The target is a DUF4258 domain-containing protein from Bacillaceae.

Target sequence: MFDKKQLKDFMKERFSLTVDTRMIGEETVLLYHEELDESLISKDMLQQLPNPVLFQTYIYNKQSEWIIGVALESETNNPLFLICLKDGERVYSRNLK

Starting binder sequence: MLTFEEKIEKIARRKAKEYKAQGLSLDEALKAYRDFYNSGPNSGLIDPEVYEEALKLIKKLYN

The predicted pose of the binder on its target:
């Protein structure tokens, strides 16, 4: 399970950014492959994800707009894929499977 | 592999069907789709060109 504490640690380790967890918005969304931006998630990666994809997403807006998406396996909530957007631009992604 | 037009048609037909099942008017359905796109992180992950064309096609299909 990827939660706000793990997100805080990740942002510090990966981006040297100390985030205030009270300012983190959190949402779960279900997005179909045909809706997803292919410039952010490659076709090869999409082939490895279920359709639709269950995303646990986090929004953090301080100086920059951060969106962190964690694709989850729907029955287990096991993380499959992580993507990080800074001001709409992908700055990190990783296959977690 | 879906073409751009095939993606738009698939999305718009699914959304229109879902919104009609909820008893929404056209105006309510368009608002619901715009709210979906703009709520939380969706606008960052959804292809904006797909969103805009799907919105237009929902309007045509809903009649």
């Amino acid at each position: 399970m990827f939660d706000k504490k793990q997100l805080k640690d990740f942002m510090k380790e990966r981006f040297s950014l100390t985030v205030d967890t009270r300012m983190i918005g959190e949402e779960t969304v279900l997005l179909y492959h045909e809706e997803l931006d292919e410039s952010l998630i490659s076709k090869d990666m999409l082939q490895q994800l279920p359709n639709p994809v269950l995303f646990q997403t986090y929004i953090y807006n301080k100086q920059s707009e951060w969106i962190i998406g964690v694709a989850l396996e729907s029955e287990t909530n096991n993380p499959l894929f992580l993507i990080c957007l800074k001001d709409g631009e992908r700055v990190y992604s990783r296959n977690l499977k | 592999m879906l073409t751009f037009e095939e993606k738009i048609e698939k999305i718009a037909r699914r959304k229109a069907k879902e919104y009609k099942a909820q008893g929404l008017s056209l105006d309510e359905a368009l608002k619901a789709y715009r709210d979906f796109y703009n709520s939380g992180p969706n606008s960052g992950l959804i292809d904006p060109e797909v969103y805009e064309e799907a919105l237009k096609l929902i309007k045509k299909l809903y009649n």

All structures and binding outcomes described here are computational predictions, and none has been measured.

What does G44L do, replacing a glycine in the binder's loop with leucine?

Prediction: Binding is expected to stay about the same, so the starting design remains the template, the best design so far. Gly44 only grazes target Leu40, Ile67 and Leu85. The leucine rests against Ile67, but binder Leu45 loses target Phe55, so the gain and loss may cancel.

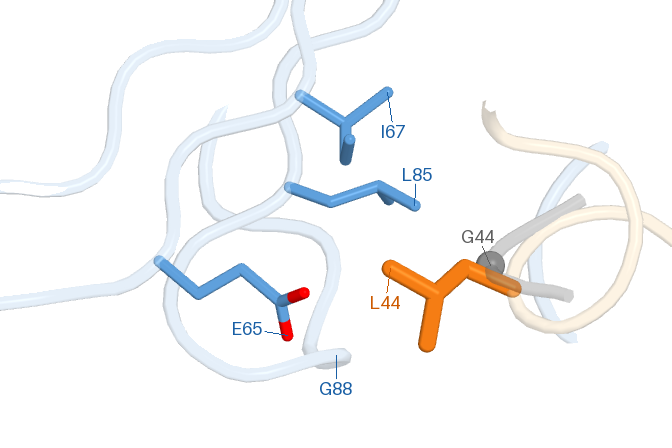
G44L near target Glu65, Ile67 and Leu85, with the old residue in gray, the new one in orange and target residues in blue. Throughout, dashed lines are the polar contacts of just the one model drawn; the text follows the consensus of the predictions, so the two can differ.

How does D47S fare, removing a negative charge from the binder's loop?

Prediction: The mutant comes out level in the prediction and is not kept. Both aspartate and serine make a backbone-to-backbone hydrogen bond with target Glu35 and lie against target Asp37. Serine avoids placing a like charge beside Asp37, but that brings no evident benefit.

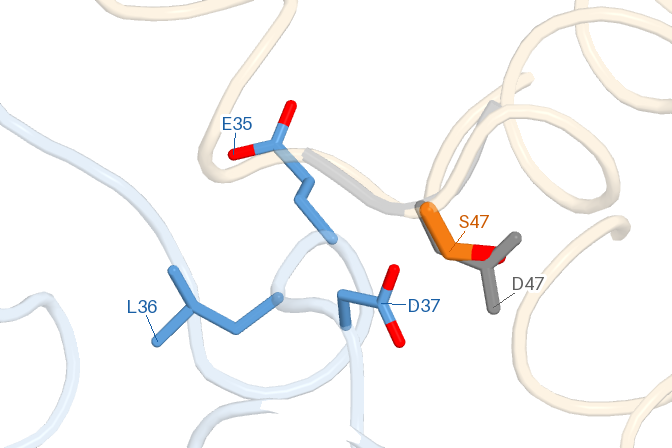
D47S beside target Glu35, Leu36 and Asp37.

What follows from I46F, which puts an aromatic ring in the binder's loop?

Prediction: The mutation is predicted to diminish binding, and the template stands. Ile46 sits against Leu31 on a target strand. Phenylalanine keeps that contact and reaches target Glu35, but binder Leu45 loses Leu31 and binder Phe36 shifts from Glu35 to target Val29. The larger ring may crowd its neighbors.

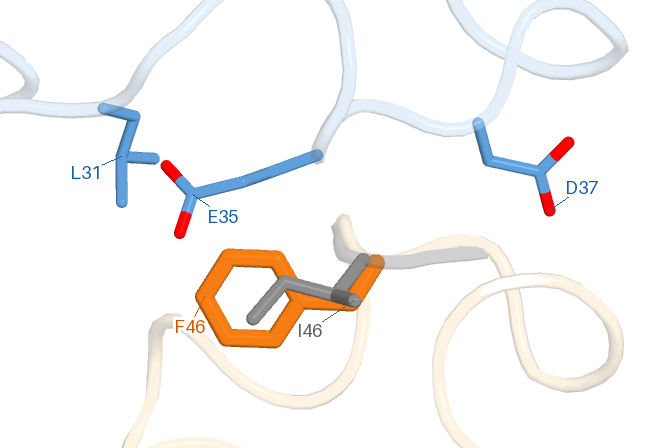
I46F with target Leu31, Glu35 and Asp37.

What is the effect of P48K, exchanging proline for lysine in the binder's third helix?

Prediction: Predicted binding is stronger, and this mutant becomes the template. Pro48 only brushes target Asp37, Lys48 has no stable partner on the target, and binder Leu45 loses target Phe55, so direct contacts do not explain the gain. A positive charge may suit this acidic stretch of the target, or removing proline may relax the backbone.

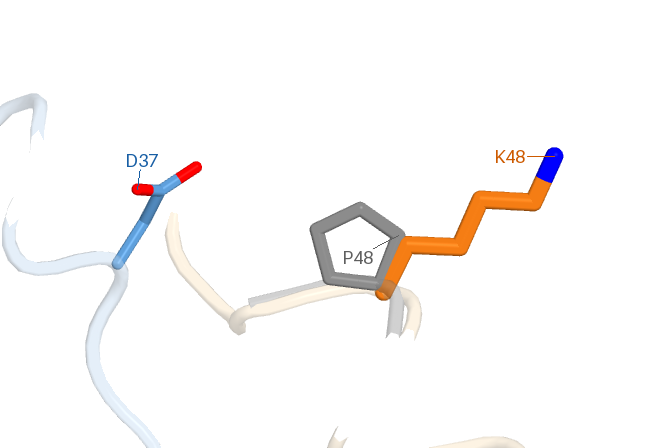
P48K near target Asp37.

How does the binder respond to S39Y, which turns a loop serine into tyrosine?

Prediction: The predicted effect is negative, so Ser39 stays. The serine forms a hydrogen bond with Glu27 on a target strand, whereas tyrosine hardly meets that residue. Binder Pro41 also loses target Val29, and binder Ile46 loses target Glu35, suggesting that the bulky ring unsettles the loop.

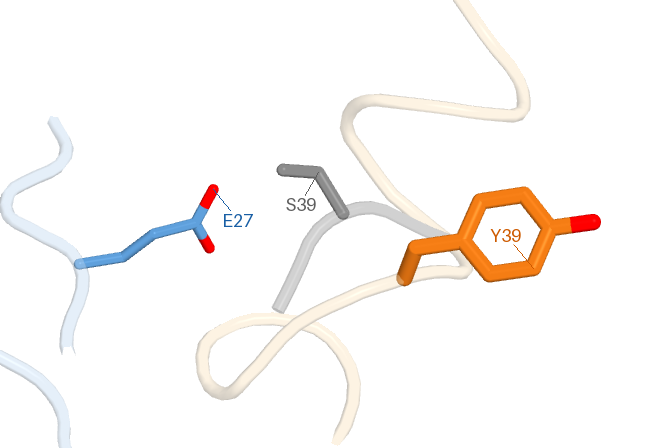
S39Y next to target Glu27.

What happens with I46R, which places a positive charge at a hydrophobic loop position?

Prediction: The mutant comes out far behind in the prediction and is dropped. In this template, Ile46 nestles against target Leu31 and Glu35. Arginine merely skims them, and binder Phe36 loses both. Despite the acidic residues nearby, the site appears to need compact nonpolar packing.

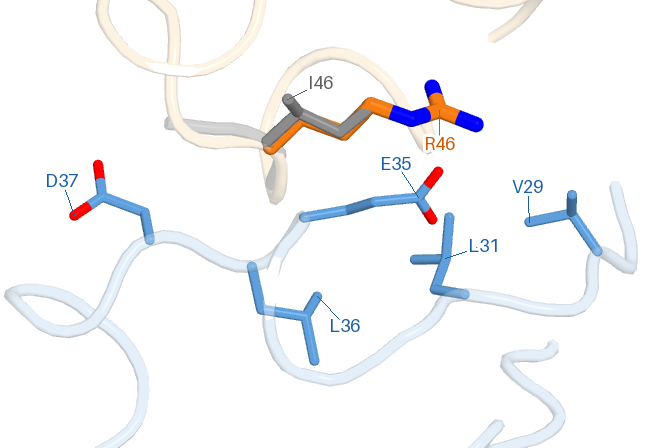
I46R among target Val29, Leu31, Glu35, Leu36 and Asp37.

What does D47A do, trimming the loop aspartate to alanine?

Prediction: Predicted binding is weaker, and the template keeps Asp47. Alanine preserves the backbone hydrogen bond to target Glu35 and the contact with target Asp37, while binder Phe36 loses Glu35. These contacts do not clearly account for the drop. Since serine was tolerated in the starting design, a polar side chain may suit this position better.

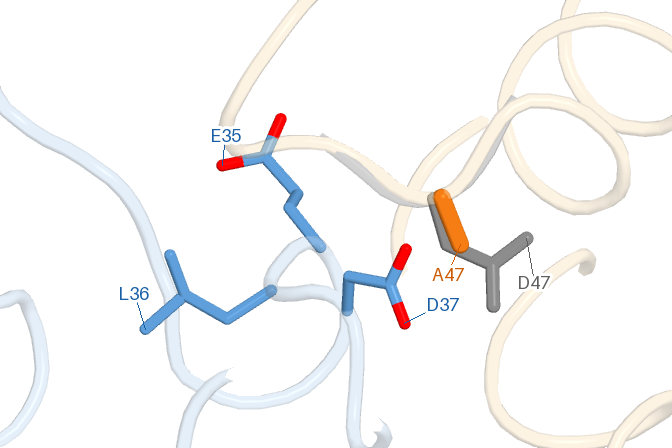
D47A alongside target Glu35, Leu36 and Asp37.

How does F36S fare, replacing an aromatic residue in the binder's second helix with serine?

Prediction: It is predicted to diminish binding and is not carried forward. Phe36 lies against target Leu31 and Glu35, while serine makes no lasting contact. Binder Ile46 loses the same two partners, which suggests that the ring both covers the target and supports the loop beside it.

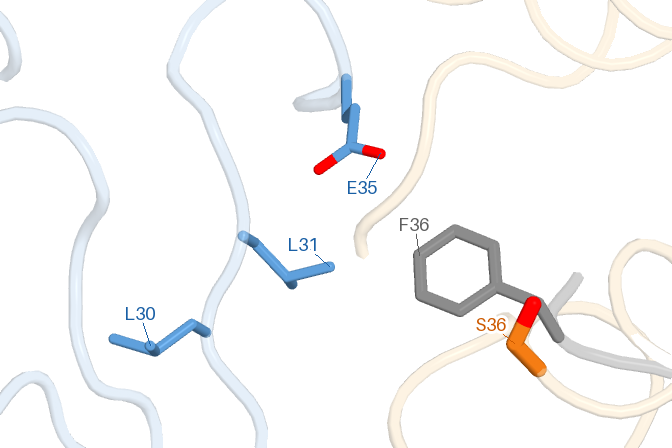
F36S with target Leu30, Leu31 and Glu35.

What comes of D47N, which swaps the loop aspartate for its neutral amide?

Prediction: Predicted binding is essentially unchanged, and so the template stays. Asparagine retains the backbone hydrogen bond to target Glu35 and still rests on target Asp37. As with serine, a small polar residue seems sufficient, with or without the charge.

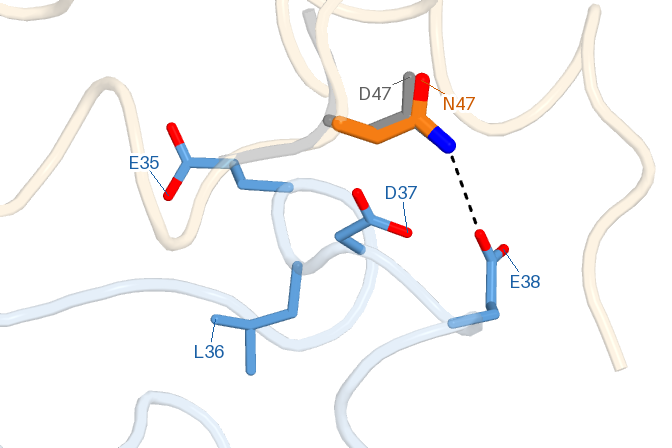
D47N near target Glu35, Leu36, Asp37 and Glu38.

What is the effect of I46W, bringing tryptophan into the binder's loop?

Prediction: The predicted effect is strongly negative, and Ile46 is retained. Tryptophan contacts target Glu35 but gives up target Leu31. Binder Phe36 also loses Glu35, and binder Pro41 loses target Val29. Together with the phenylalanine mutant, this implies that shape matters here as well as hydrophobicity.

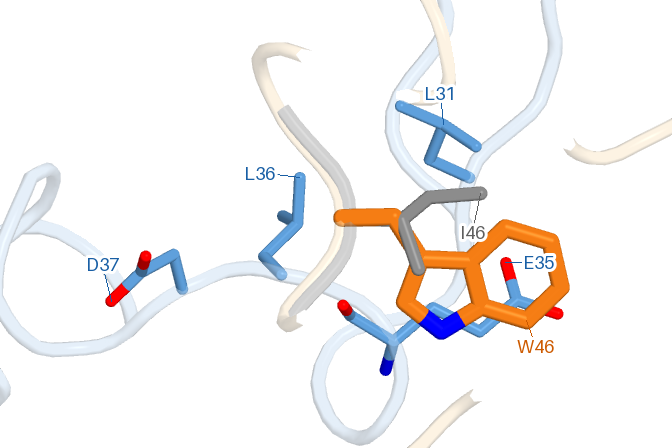
I46W beside target Leu31, Glu35, Leu36 and Asp37.

What does F36I do, putting a branched aliphatic side chain in the second helix?

Prediction: This mutant comes out behind in the prediction, leaving the template as it is. Isoleucine lacks the ring's contacts with target Leu31 and Glu35 and only grazes target Val29. Binder Tyr37 takes up Leu31 and Glu35, but binder Leu45 loses Leu31. Isoleucine probably lacks the reach of phenylalanine.

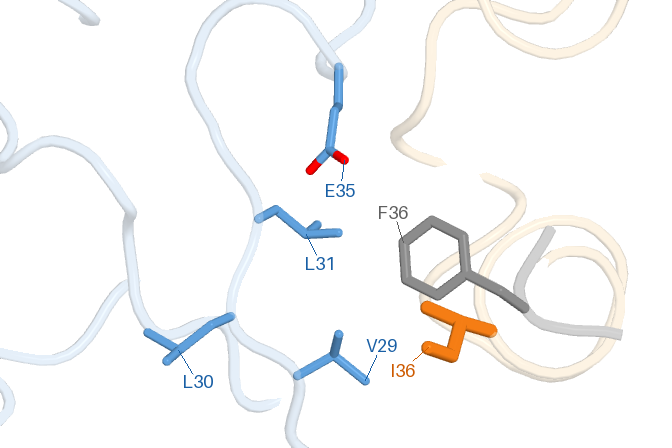
F36I with target Val29, Leu30, Leu31 and Glu35.

How does the binder respond to P41A, which turns a loop proline into alanine?

Prediction: The mutation is predicted to boost binding, making P41A+P48K the template. Pro41 lies against target Glu27, Val29 and Thr57. Alanine keeps Thr57 and instead meets Ile59 and Ile67 on the target's strands, although binder Phe36 loses target Glu35. A methyl group on a less constrained backbone may settle more easily into this largely nonpolar patch.

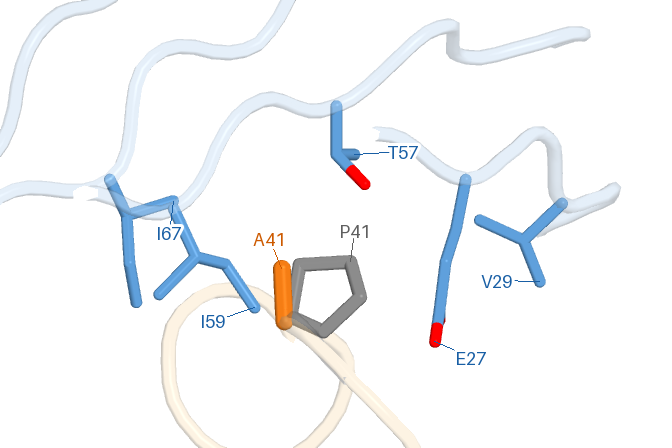
P41A among target Glu27, Val29, Thr57, Ile59 and Ile67.

What follows from F36V, which places valine in the second helix?

Prediction: Predicted binding is much weaker, so Phe36 stays. Valine gives up target Leu31 and scarcely reaches target Val29. Binder Arg14 loses its salt bridge to target Glu35, and binder Ala41 loses target Ile67. Binder Tyr37 again moves onto Leu31 and Glu35, apparently without making up for the missing ring.

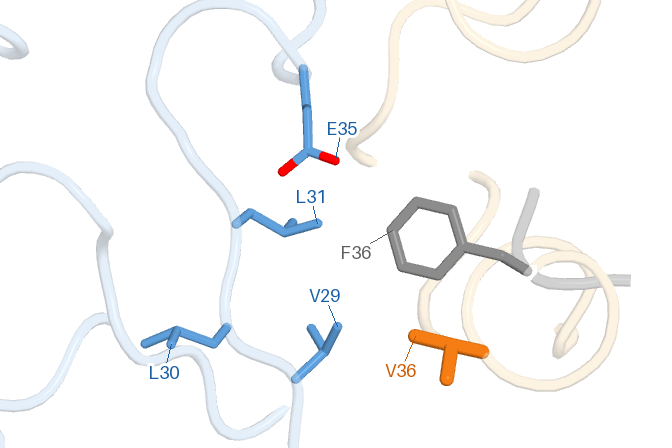
F36V near target Val29, Leu30, Leu31 and Glu35.

What happens with N42A, which removes an amide from the binder's loop?

Prediction: The predicted effect is negative, and the mutation is set aside. Asn42 has only glancing contact with target Val29 and Leu31, and alanine only with Val29. However, binder Ala41 loses target Ile59 and Ile67, so the asparagine may help hold its neighbor in place.

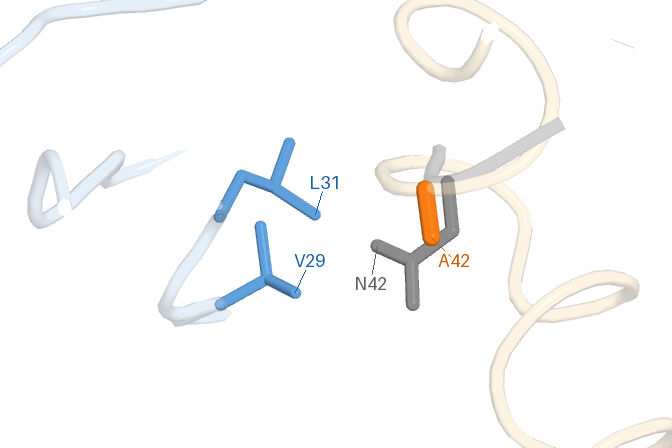
N42A beside target Val29 and Leu31.

How does A41L fare, lengthening a nonpolar side chain in the loop?

Prediction: It is predicted to diminish binding sharply, and the template keeps Ala41. Alanine fits against target Thr57, Ile59 and Ile67, whereas leucine finds no stable contact. Binder Leu45 also comes away from target Leu31, and binder Asp47 from target Asp37. Leucine is probably too large for the site and displaces the loop.

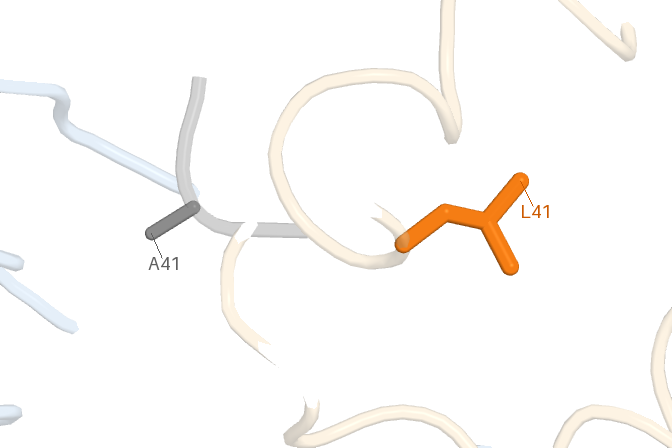
A41L with the old binder laid onto the new pose, and no target residue close enough to be drawn.

What does S39Y do when the template also carries Ala41?

Prediction: The mutant falls far behind in the prediction and is not kept. Here serine and tyrosine both make only faint contact with target Glu27, so a lost hydrogen bond cannot explain both S39Y results. Binder Ala41 loses target Ile59 and Ile67, again suggesting that tyrosine disturbs the loop's fit.

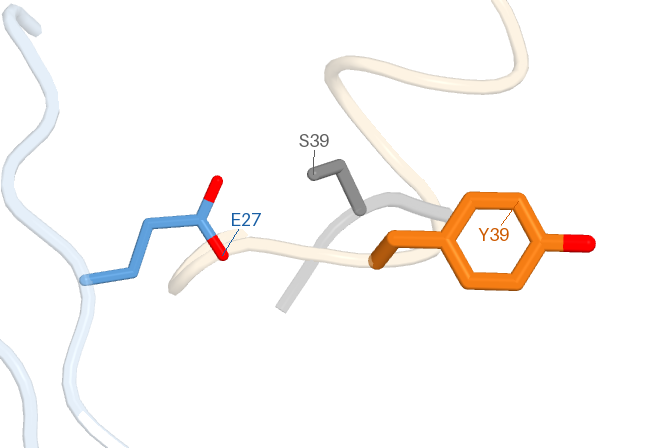
S39Y with target Glu27.

What is the effect of A41T, which gives this loop position a branch and a hydroxyl group?

Prediction: Predicted binding is weaker, so Ala41 remains. Threonine adds a hydrogen bond to target Thr57 and a backbone hydrogen bond to target Glu27. It still rests on target Thr57 and Ile67 but loses Ile59. The new bonds may not repay the cost of fitting a larger, polar group into this patch.

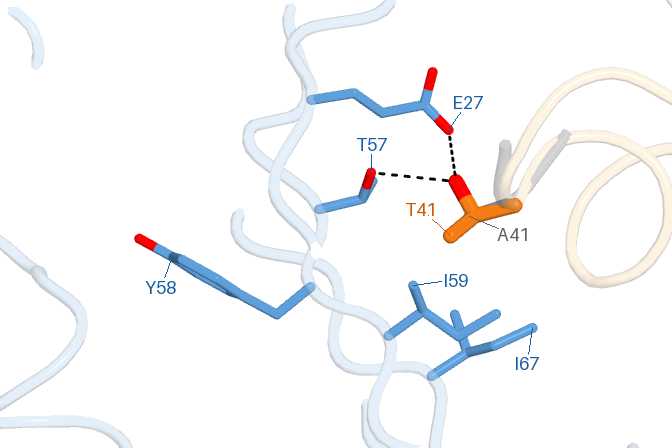
A41T among target Glu27, Thr57, Tyr58, Ile59 and Ile67.

The best design of the series is P41A+P48K, which has a confidently modelled interface and comes out far ahead of the start in the prediction.

Its sequence: MLTFEEKIEKIARRKAKEYKAQGLSLDEALKAYRDFYNSGANSGLIDKEVYEEALKLIKKLYN

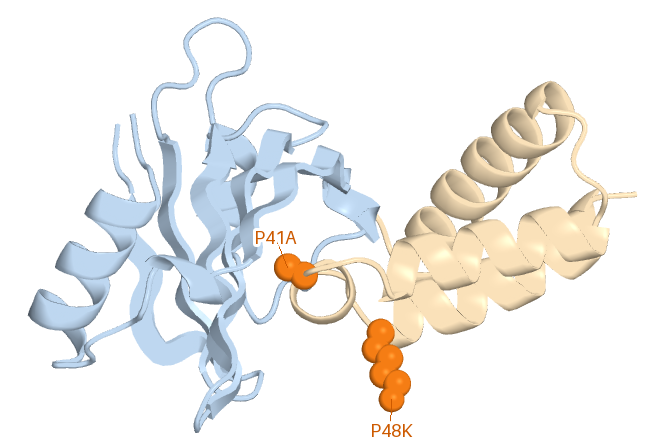
The whole P41A+P48K complex, with the target in pale blue, the binder in pale orange and the side chains that differ from the start as orange spheres.

The predictions favor a binder that covers the nonpolar residues on this target's strands with closely fitting side chains. Binder Phe36, Leu45 and Ile46 gather around target Leu31. Position 36 does best with its aromatic ring, ahead of serine, isoleucine and valine, while position 46 prefers isoleucine to aromatic residues or arginine. Against target Thr57, Ile59 and Ile67, binder position 41 favors a small alanine over proline, threonine or leucine. Binder Ser39 and Asn42 are worth keeping, probably because they support the loop's shape.

Along the target's acidic stretch, the model places the binder's first helix, with salt bridges from Lys7 to target Glu38 and from Arg14 to target Glu34 and Glu35, and packing from binder Lys10 and Ile11. No mutation tests these residues. Backbone hydrogen bonds link binder Leu45 to target Asp37 and binder Asp47 to target Glu35. Binder position 47 accepts small polar residues but fares worse with alanine, and position 48 favors lysine over proline.

The predictions argue against adding bulk at binder positions 39, 41 and 46 or shrinking positions 36 and 42. They also caution against judging a mutation by new contacts alone: every mutant in which binder Tyr37 gains a hydrogen bond to target Glu35 has weaker predicted binding than its template.